User: The target is a THUMP domain-containing protein from candidate division MSBL1, possibly just one domain of it, and the design is a 68-residue minibinder.

Target sequence: MIGMAKLIVTSRGLEAAPQTLRVIKDAFPDAEVGRTGFRGVITMDAEGYALKLAEHVYQECFVDIGRAVAIFSEVESTREEVEEAAVRIGEENIERGESFCFRLYKRGSHQFEKDTPELEEKIGGAIWEVLEGKHGEEPEVDLETPSVTIDAEVLGSKTAVGVLRREWEVDVA

Starting design: NSDDAIYRAMRRIIRRLAKMLRRAKARGDPGSPVLVELLKAIINYLLRIYYAFRAYVEARREEEEAEQ

This is the structural model for those sequences.
């Protein structure tokens, strides 16, 4: 399973954006780190498995990051394209008994509906239906502390869709 | 510069404490809950100082640039 992993990494607050890029480059010198044109949002490409890389980013850089998302698809910023990707990624990454939610973070010029919570609910419902069919039982949705988040990062006309796992976070609460 | 060195040192300390916290949670020994809570408290305190210091330094730099 050695290939190229892709992440979207967000900073902890916009004032930290330059520090976040520097911290990532220092901790992962072999990674290709790029800007997205959106403040506080960077790309990271490196050899390895995306889920493991994201976990390592949290371990090494949690002080200066908000999210480190293991990206599995980049699609057009449309409801249909994002929903299809989120459902596929959810089916592949949410195991029986794990709670989940879907989150979408809007940036730039796109055609999504204005009501983000409604859009999140509809796409989350599509994931729920596929999981119910696959696992033969009602999946658990948890909007506050899900085990797995299917995360859509809208970057203008393109959206990156991936996975966050709660177990990666440094829980200091 | 010296501000960068402070940031790096604080991040290093916080990262080491976070690794200790992870290990303490994984062990599950009878004394681990106390150690876990202590480490959480220390990490949270250090994080507040880190973010406050960073905000102060950035504000000072912006003032200096605006006066140029």
């Amino acid at each position: 399973m050695i290939g190229m992993a892709k992440l979207i990494v967000t900073s902890r607050g916009l004032e930290a954006a330059p520090q976040t890029l520097r911290v990532i480059k220092d901790a992962f010198p072999d990674a290709e780190v790029g800007r997205t044109g959106f403040r506080g949002v960077i790309t990271m490409d490196a050899e390895g498995y995306a889920l493991k890389l994201a976990e390592h980013v949290y371990q090494e850089c949690f002080v200066d990051i908000g999210r480190a998302v293991a990206i599995f698809s980049e699609v057009e910023s449309t409801r249909e394209e994002v929903e299809e990707a989120a459902v596929r990624i959810g089916e592949e990454n949410i195991e029986r008994g794990e709670s989940f939610c879907f989150r979408l973070y809007k940036r730039g010029s796109h055609q999504f509906e204005k009501d983000t919570p409604e859009l999140e609910e509809k796409i989350g419902g599509a994931i729920w239906e596929v999981l119910e069919g696959k696992h033969g039982e009602e999946p658990e949705v948890d909007l506050e502390t899900p085990s797995v988040t299917i995360d859509a990062e809208v970057l203008g006309s393109k959206t990156a869709v991936g996975v966050l796992r709660r177990e990666w976070e440094v829980d200091v609460a | 510069n010296s501000d960068d060195a402070i940031y790096r040192a604080m991040r290093r300390i916080i990262r080491r404490l976070a690794k200790m916290l992870r290990r303490a949670k994984a062990r599950g020994d009878p004394g681990s809950p106390v150690l876990v809570e202590l480490l959480k408290a220390i990490i949270n305190y250090l994080l507040r100082i880190y973010y406050a210091f960073r905000a102060y330094v950035e504000a000072r730099r912006e003032e200096e640039e605006a006066e140029q």

What does the site look like?

Advisor: The target offers hydrophobic Val23, Phe62 and Val63 among polar residues such as Arg12, Gln19, Glu60 and Asp64, plus a tail running through Val170, Asp171, Val172 and Ala173. The binder lays two helices against this surface. Every structure and outcome here is computed, and none is measured.

User: How does a design with Arg8Lys and Asn44Arg fare?

Advisor: It comes out ahead in the prediction and becomes the parent, the design that later substitutions build on. Position 8, in the first helix, makes no steady contact either way. Arg44, in the second, packs against the target's Val172 and hydrogen-bonds to its backbone, just as asparagine does. Binder Lys25 and Lys40 each lose a polar link to the tail, so the contacts don't explain the gain.

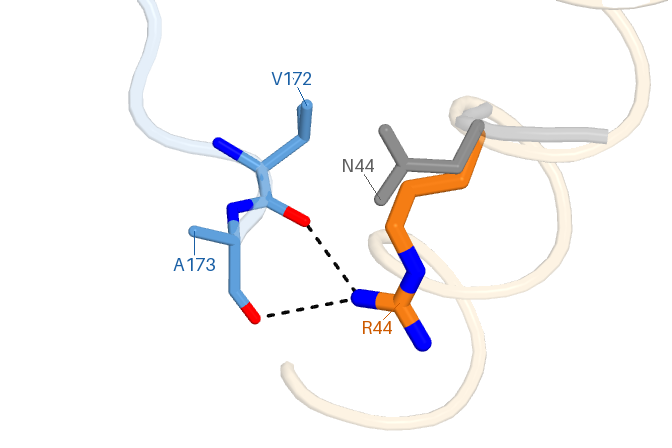
Asn44Arg beside the target's Val172 and Ala173, with the old side chain gray, the new one orange and target residues blue. Here and below, any dashes link polar atoms that lie close in one sampled model; the text follows the consensus of the predictions, so the two can differ.

User: What about Arg11Lys with Arg22Phe?

Advisor: The score is about level, so the parent stays. Lys11 keeps the salt bridge to the target's Asp64 and the packing on Val63, but loses Val23. Binder position 22 trades the target's Gln59 for Val170, while binder Lys25 loses its backbone hydrogen bond to Asp171. Gains and losses may cancel.

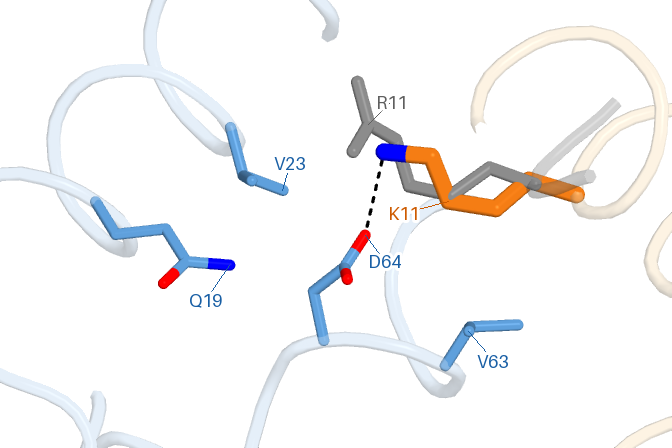
Arg11Lys with the target's Gln19, Val23, Val63 and Asp64.

User: And Arg15Glu, Leu47Phe and Glu58Tyr?

Advisor: That design is a poorer predicted binder and is dropped. It has no reliable pose from which to read new contacts. In the parent, Arg15 rests on the target's Glu60, Leu47 on Val63, and Glu58 just grazes the target's Glu15. An acid facing Glu60 could be repelled, or the phenylalanine could be crowded, but neither is tested alone.

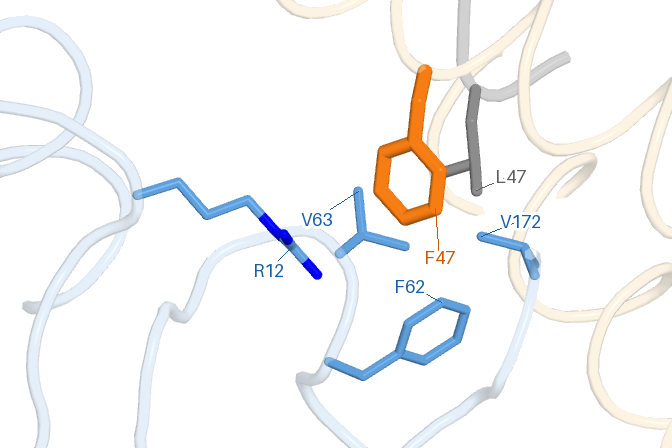
Leu47Phe with the target's Arg12, Phe62, Val63 and Val172.

User: What happens with Leu21Tyr, Tyr50Lys and Tyr51Gln?

Advisor: The modelled interface deteriorates sharply, and the design is set aside without a trustworthy pose. The parent's Tyr50 packs on the target's Val63 and Asp64 and hydrogen-bonds to the latter, while Tyr51 hydrogen-bonds to Arg12 and the Val63 backbone. Losing both rings may be costly, though so may a bulky tyrosine at binder position 21, beside the target's tail.

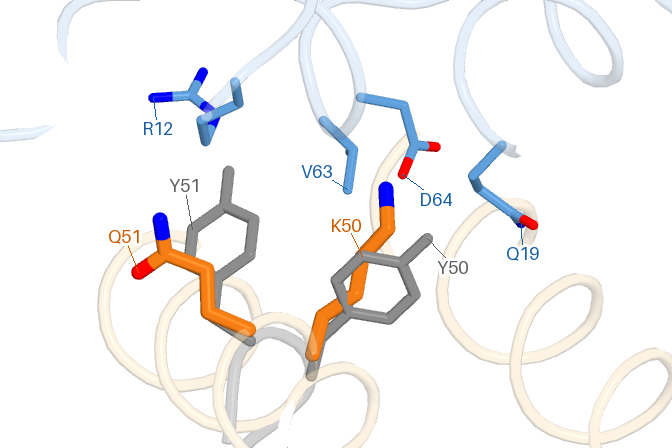
Tyr50Lys and Tyr51Gln laid onto the parent's pose, with the target's Arg12, Gln19, Val63 and Asp64.

User: How about Lys40Ile alone?

Advisor: It is inferior by the score, so Lys40 stays. Both side chains pack on the target's Val172, and binder Arg44 even gains packing on Ala173. The contacts leave this unexplained, although a positive charge may suit the acidic tail.

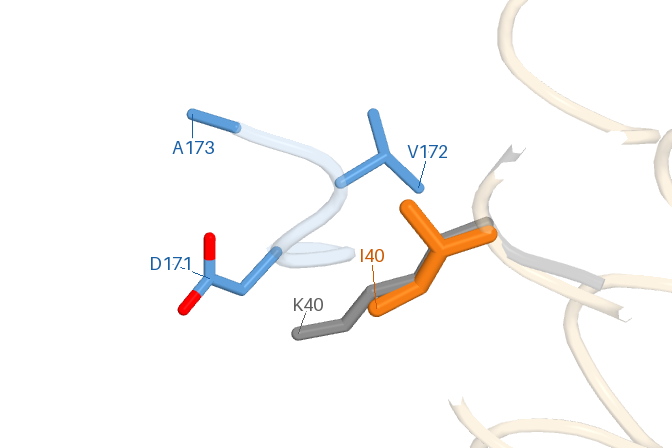
Lys40Ile with the target's Asp171, Val172 and Ala173.

User: What do Leu47Ile and Arg54Leu do?

Advisor: The modelled interface improves greatly, making this the new parent. Position 54 gives up a salt bridge with the target's Asp64 and packs on Gln19 instead. Position 47 leaves Val63 and only brushes Arg12 and Phe62. Binder Lys25 regains its salt bridge to Asp171, while binder Arg22 loses Gln59 and Tyr51 its hydrogen bond to Arg12. Leucine covering the glutamine may be worth more than the ion pair, but the two substitutions can't be separated.

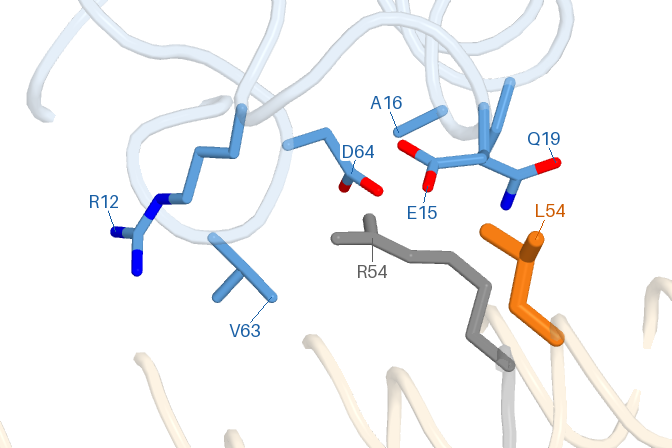
Arg54Leu with the target's Arg12, Glu15, Ala16, Gln19, Val63 and Asp64.

User: And Ile14Met, Arg15Ile and Tyr51Asp together?

Advisor: This is a better predicted binder, and all three carry forward. Asp51 replaces tyrosine's packing on the target's Arg12 and hydrogen bond to the Val63 backbone with a salt bridge to Arg12. Ile15 still packs on Glu60, without arginine's salt bridge. Met14 keeps Val63, and its lost contact with Phe62 is taken up by binder Ile43. Binder Lys25 loses its bonds to Asp171. Matching Arg12's charge is a plausible source of the gain, though it isn't isolated.

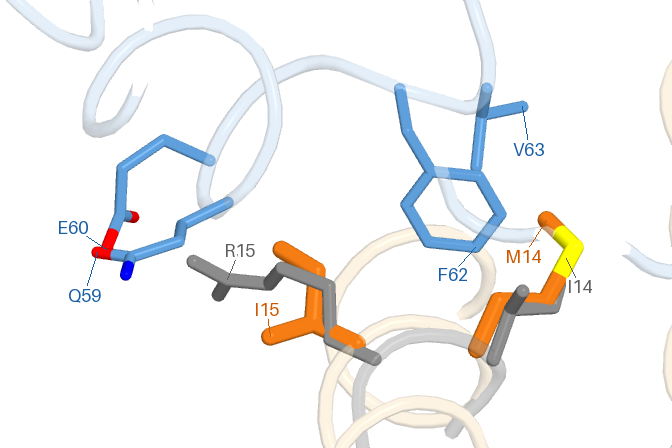
Arg15Ile and Ile14Met with the target's Gln59, Glu60, Phe62 and Val63.

User: What about Tyr7Leu?

Advisor: It is superior by the score and joins the parent. Tyrosine packs on the target's Gln19, which leucine scarcely reaches. Yet binder Arg61 now hydrogen-bonds to Gln19, and binder Lys8 and Glu58 form salt bridges with the target's Asp26 and Arg22, respectively. The smaller side chain may let both helices settle against the target.

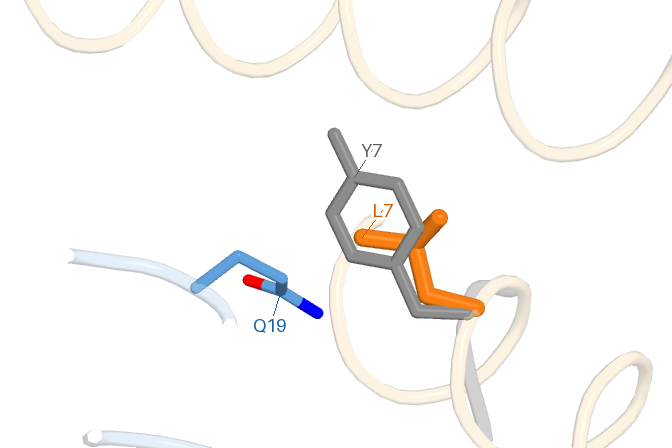
Tyr7Leu beside the target's Gln19.

User: How does Leu21Met do?

Advisor: It falls far behind in the prediction and is discarded. Leu21 only skims the target's Val170, Asp171 and Val172, yet with methionine no dependable pose emerges. Branched leucine may help shape the binder beside the tail, which would also fit the outcome of the design containing Leu21Tyr.

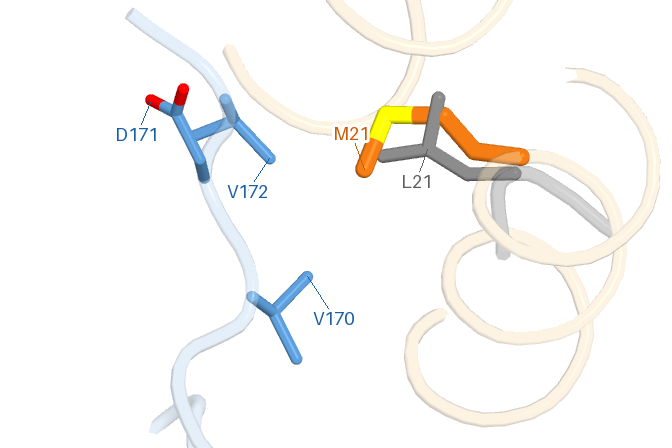
Leu21Met laid onto the parent's pose, with the target's Val170, Asp171 and Val172.

User: And Ser2Glu?

Advisor: The score is essentially unchanged, and Ser2 stays. Neither residue, at the start of the first helix, holds a contact with the target. Binder Arg61 lets go of the target's Gln19 and Arg22 at no evident cost.

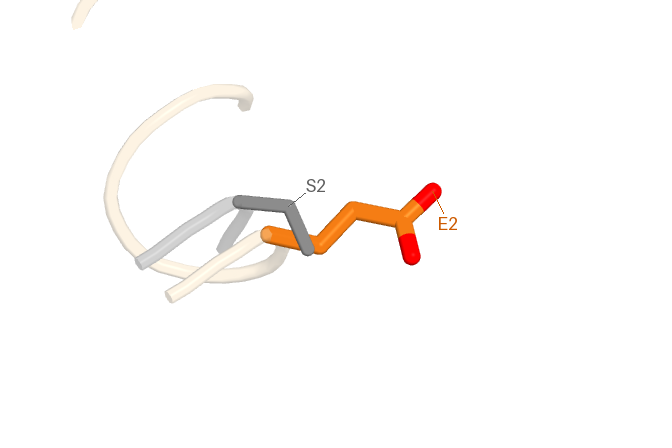
Ser2Glu, with no target residue close enough to draw.

User: What of Arg60Lys with Glu63Ala?

Advisor: The design ties with the parent, which remains. These positions, late in the binder's second helix, have no lasting target contact before or after.

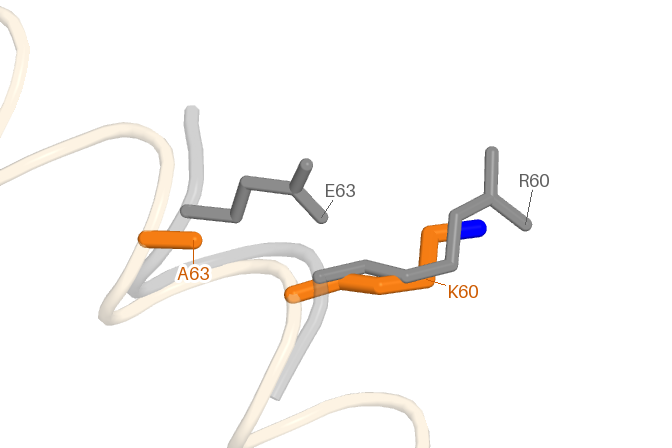
Arg60Lys and Glu63Ala, with no target residue nearby.

User: How do Met20Arg, Pro30Arg and Leu46Gly fare?

Advisor: The prediction hardly moves, and none is kept. They lie in the first helix, the connecting loop and the second helix, with no steady target contact in either form. Binder Lys25 and Lys40 regain polar links to the tail while Arg61 loses its contacts, possibly an even trade.

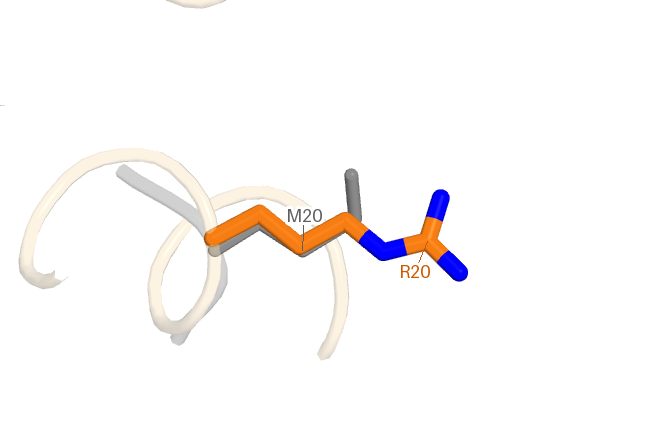
Met20Arg, with no target residue within drawing range.

User: What about Arg27Ala and Glu67Gln?

Advisor: They score about the same as the parent, which stands. Near the ends of the two helices, neither the charged originals nor their neutral replacements engage the target steadily.

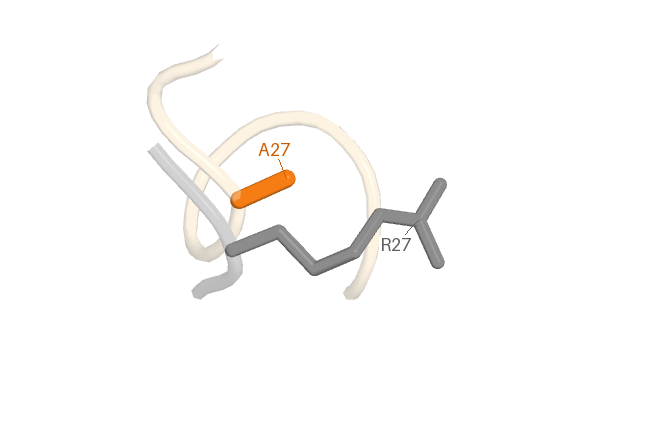
Arg27Ala, with no target residue close by.

User: And Ala9Gln with Glu67Gln?

Advisor: The modelled interface holds steady, so the parent is retained. Position 9, like 67, makes no persistent target contact with either side chain.

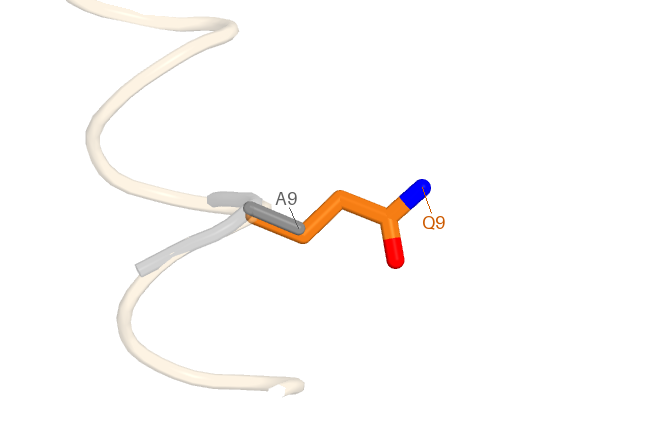
Ala9Gln, with no target residue near enough to show.

User: What happens when Met20Arg is paired with Arg27Ala?

Advisor: The result is a much poorer predicted binder and is not kept. Neither position holds a target contact before or after, but the pose shifts. Binder Lys8 loses the target's Asp26, Arg11 loses Val23, and Ile15 loses Glu60. New contacts from Arg11 to Asp64, Lys40 to Ala173 and Ile47 to Phe62 apparently don't compensate. Each substitution is tolerated in other company, so an indirect effect of the combination is possible, though the cause is unclear.

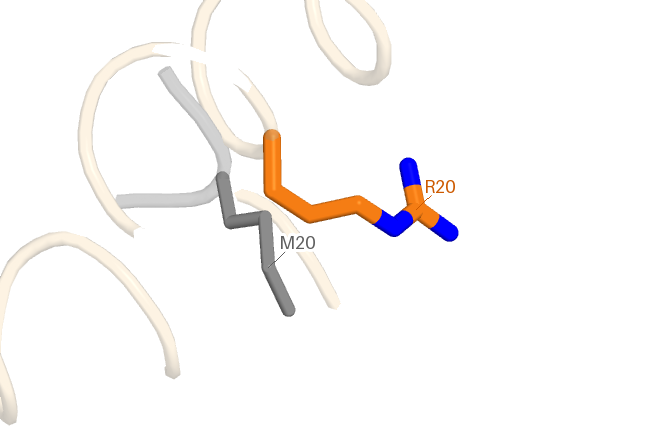
Met20Arg, with no target residue close enough to appear.

User: How about Glu58Leu and Glu62Arg?

Advisor: The design draws level with the parent and doesn't replace it. Position 58 exchanges its salt bridge with the target's Arg22 for a faint touch on Glu15 and Ala16, while position 62 stays out of contact. Binder Lys8 and Arg61 also lose their partners, suggesting that these outlying contacts are dispensable.

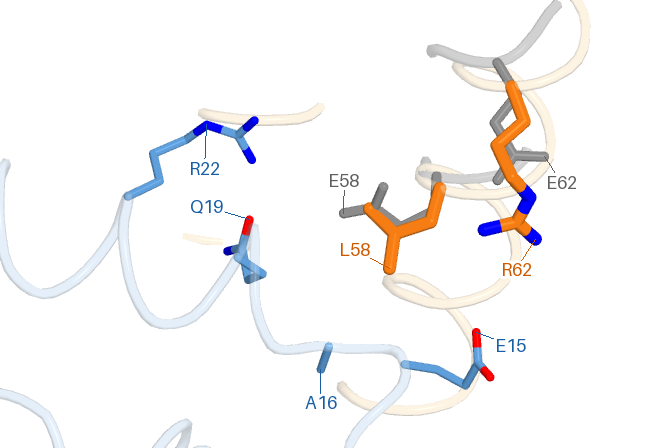
Glu58Leu and Glu62Arg with the target's Glu15, Ala16, Gln19 and Arg22.

User: Which design is best overall?

Advisor: The parent formed by adding Tyr7Leu, which also carries Arg8Lys, Ile14Met, Arg15Ile, Asn44Arg, Leu47Ile, Tyr51Asp and Arg54Leu. It is a far better predicted binder than the start, with a confidently modelled interface.

Final design: NSDDAILKAMRRIMIRLAKMLRRAKARGDPGSPVLVELLKAIIRYLIRIYDAFLAYVEARREEEEAEQ

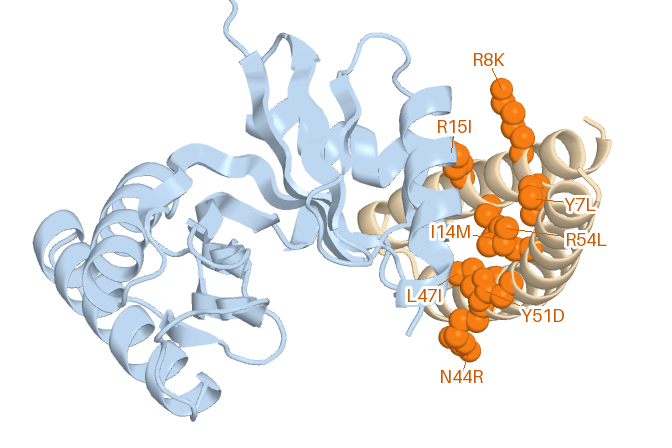
The whole final complex, with the target pale blue, the binder pale orange and side chains that differ from the start as orange spheres.

User: So what does this target want from a binder?

Advisor: The predictions favor nonpolar side chains over the target's Phe62 and Val63, supplied by binder Met14, Ala18 and Ile43, with Tyr50 covering Val63 and hydrogen-bonding to Gln19 and Asp64. The best model also has Arg11 packing on Val23, Ile15 on Glu60, Leu54 on Gln19 and acidic Asp51 facing Arg12, although several of these arrive in combinations. A leucine at binder position 7 is preferred to tyrosine.

Along the target's tail, the predictions favor long basic side chains: binder Lys40 and Arg44 against Val172, with Arg22 and Lys25 hydrogen-bonding to the backbone. Outlying salt bridges seem to matter less. They disfavor methionine in place of Leu21, isoleucine at 40, and Met20Arg paired with Arg27Ala. An acid at 15, phenylalanine at 47 and the loss of Tyr50 deserve caution too, though each appears only alongside other substitutions.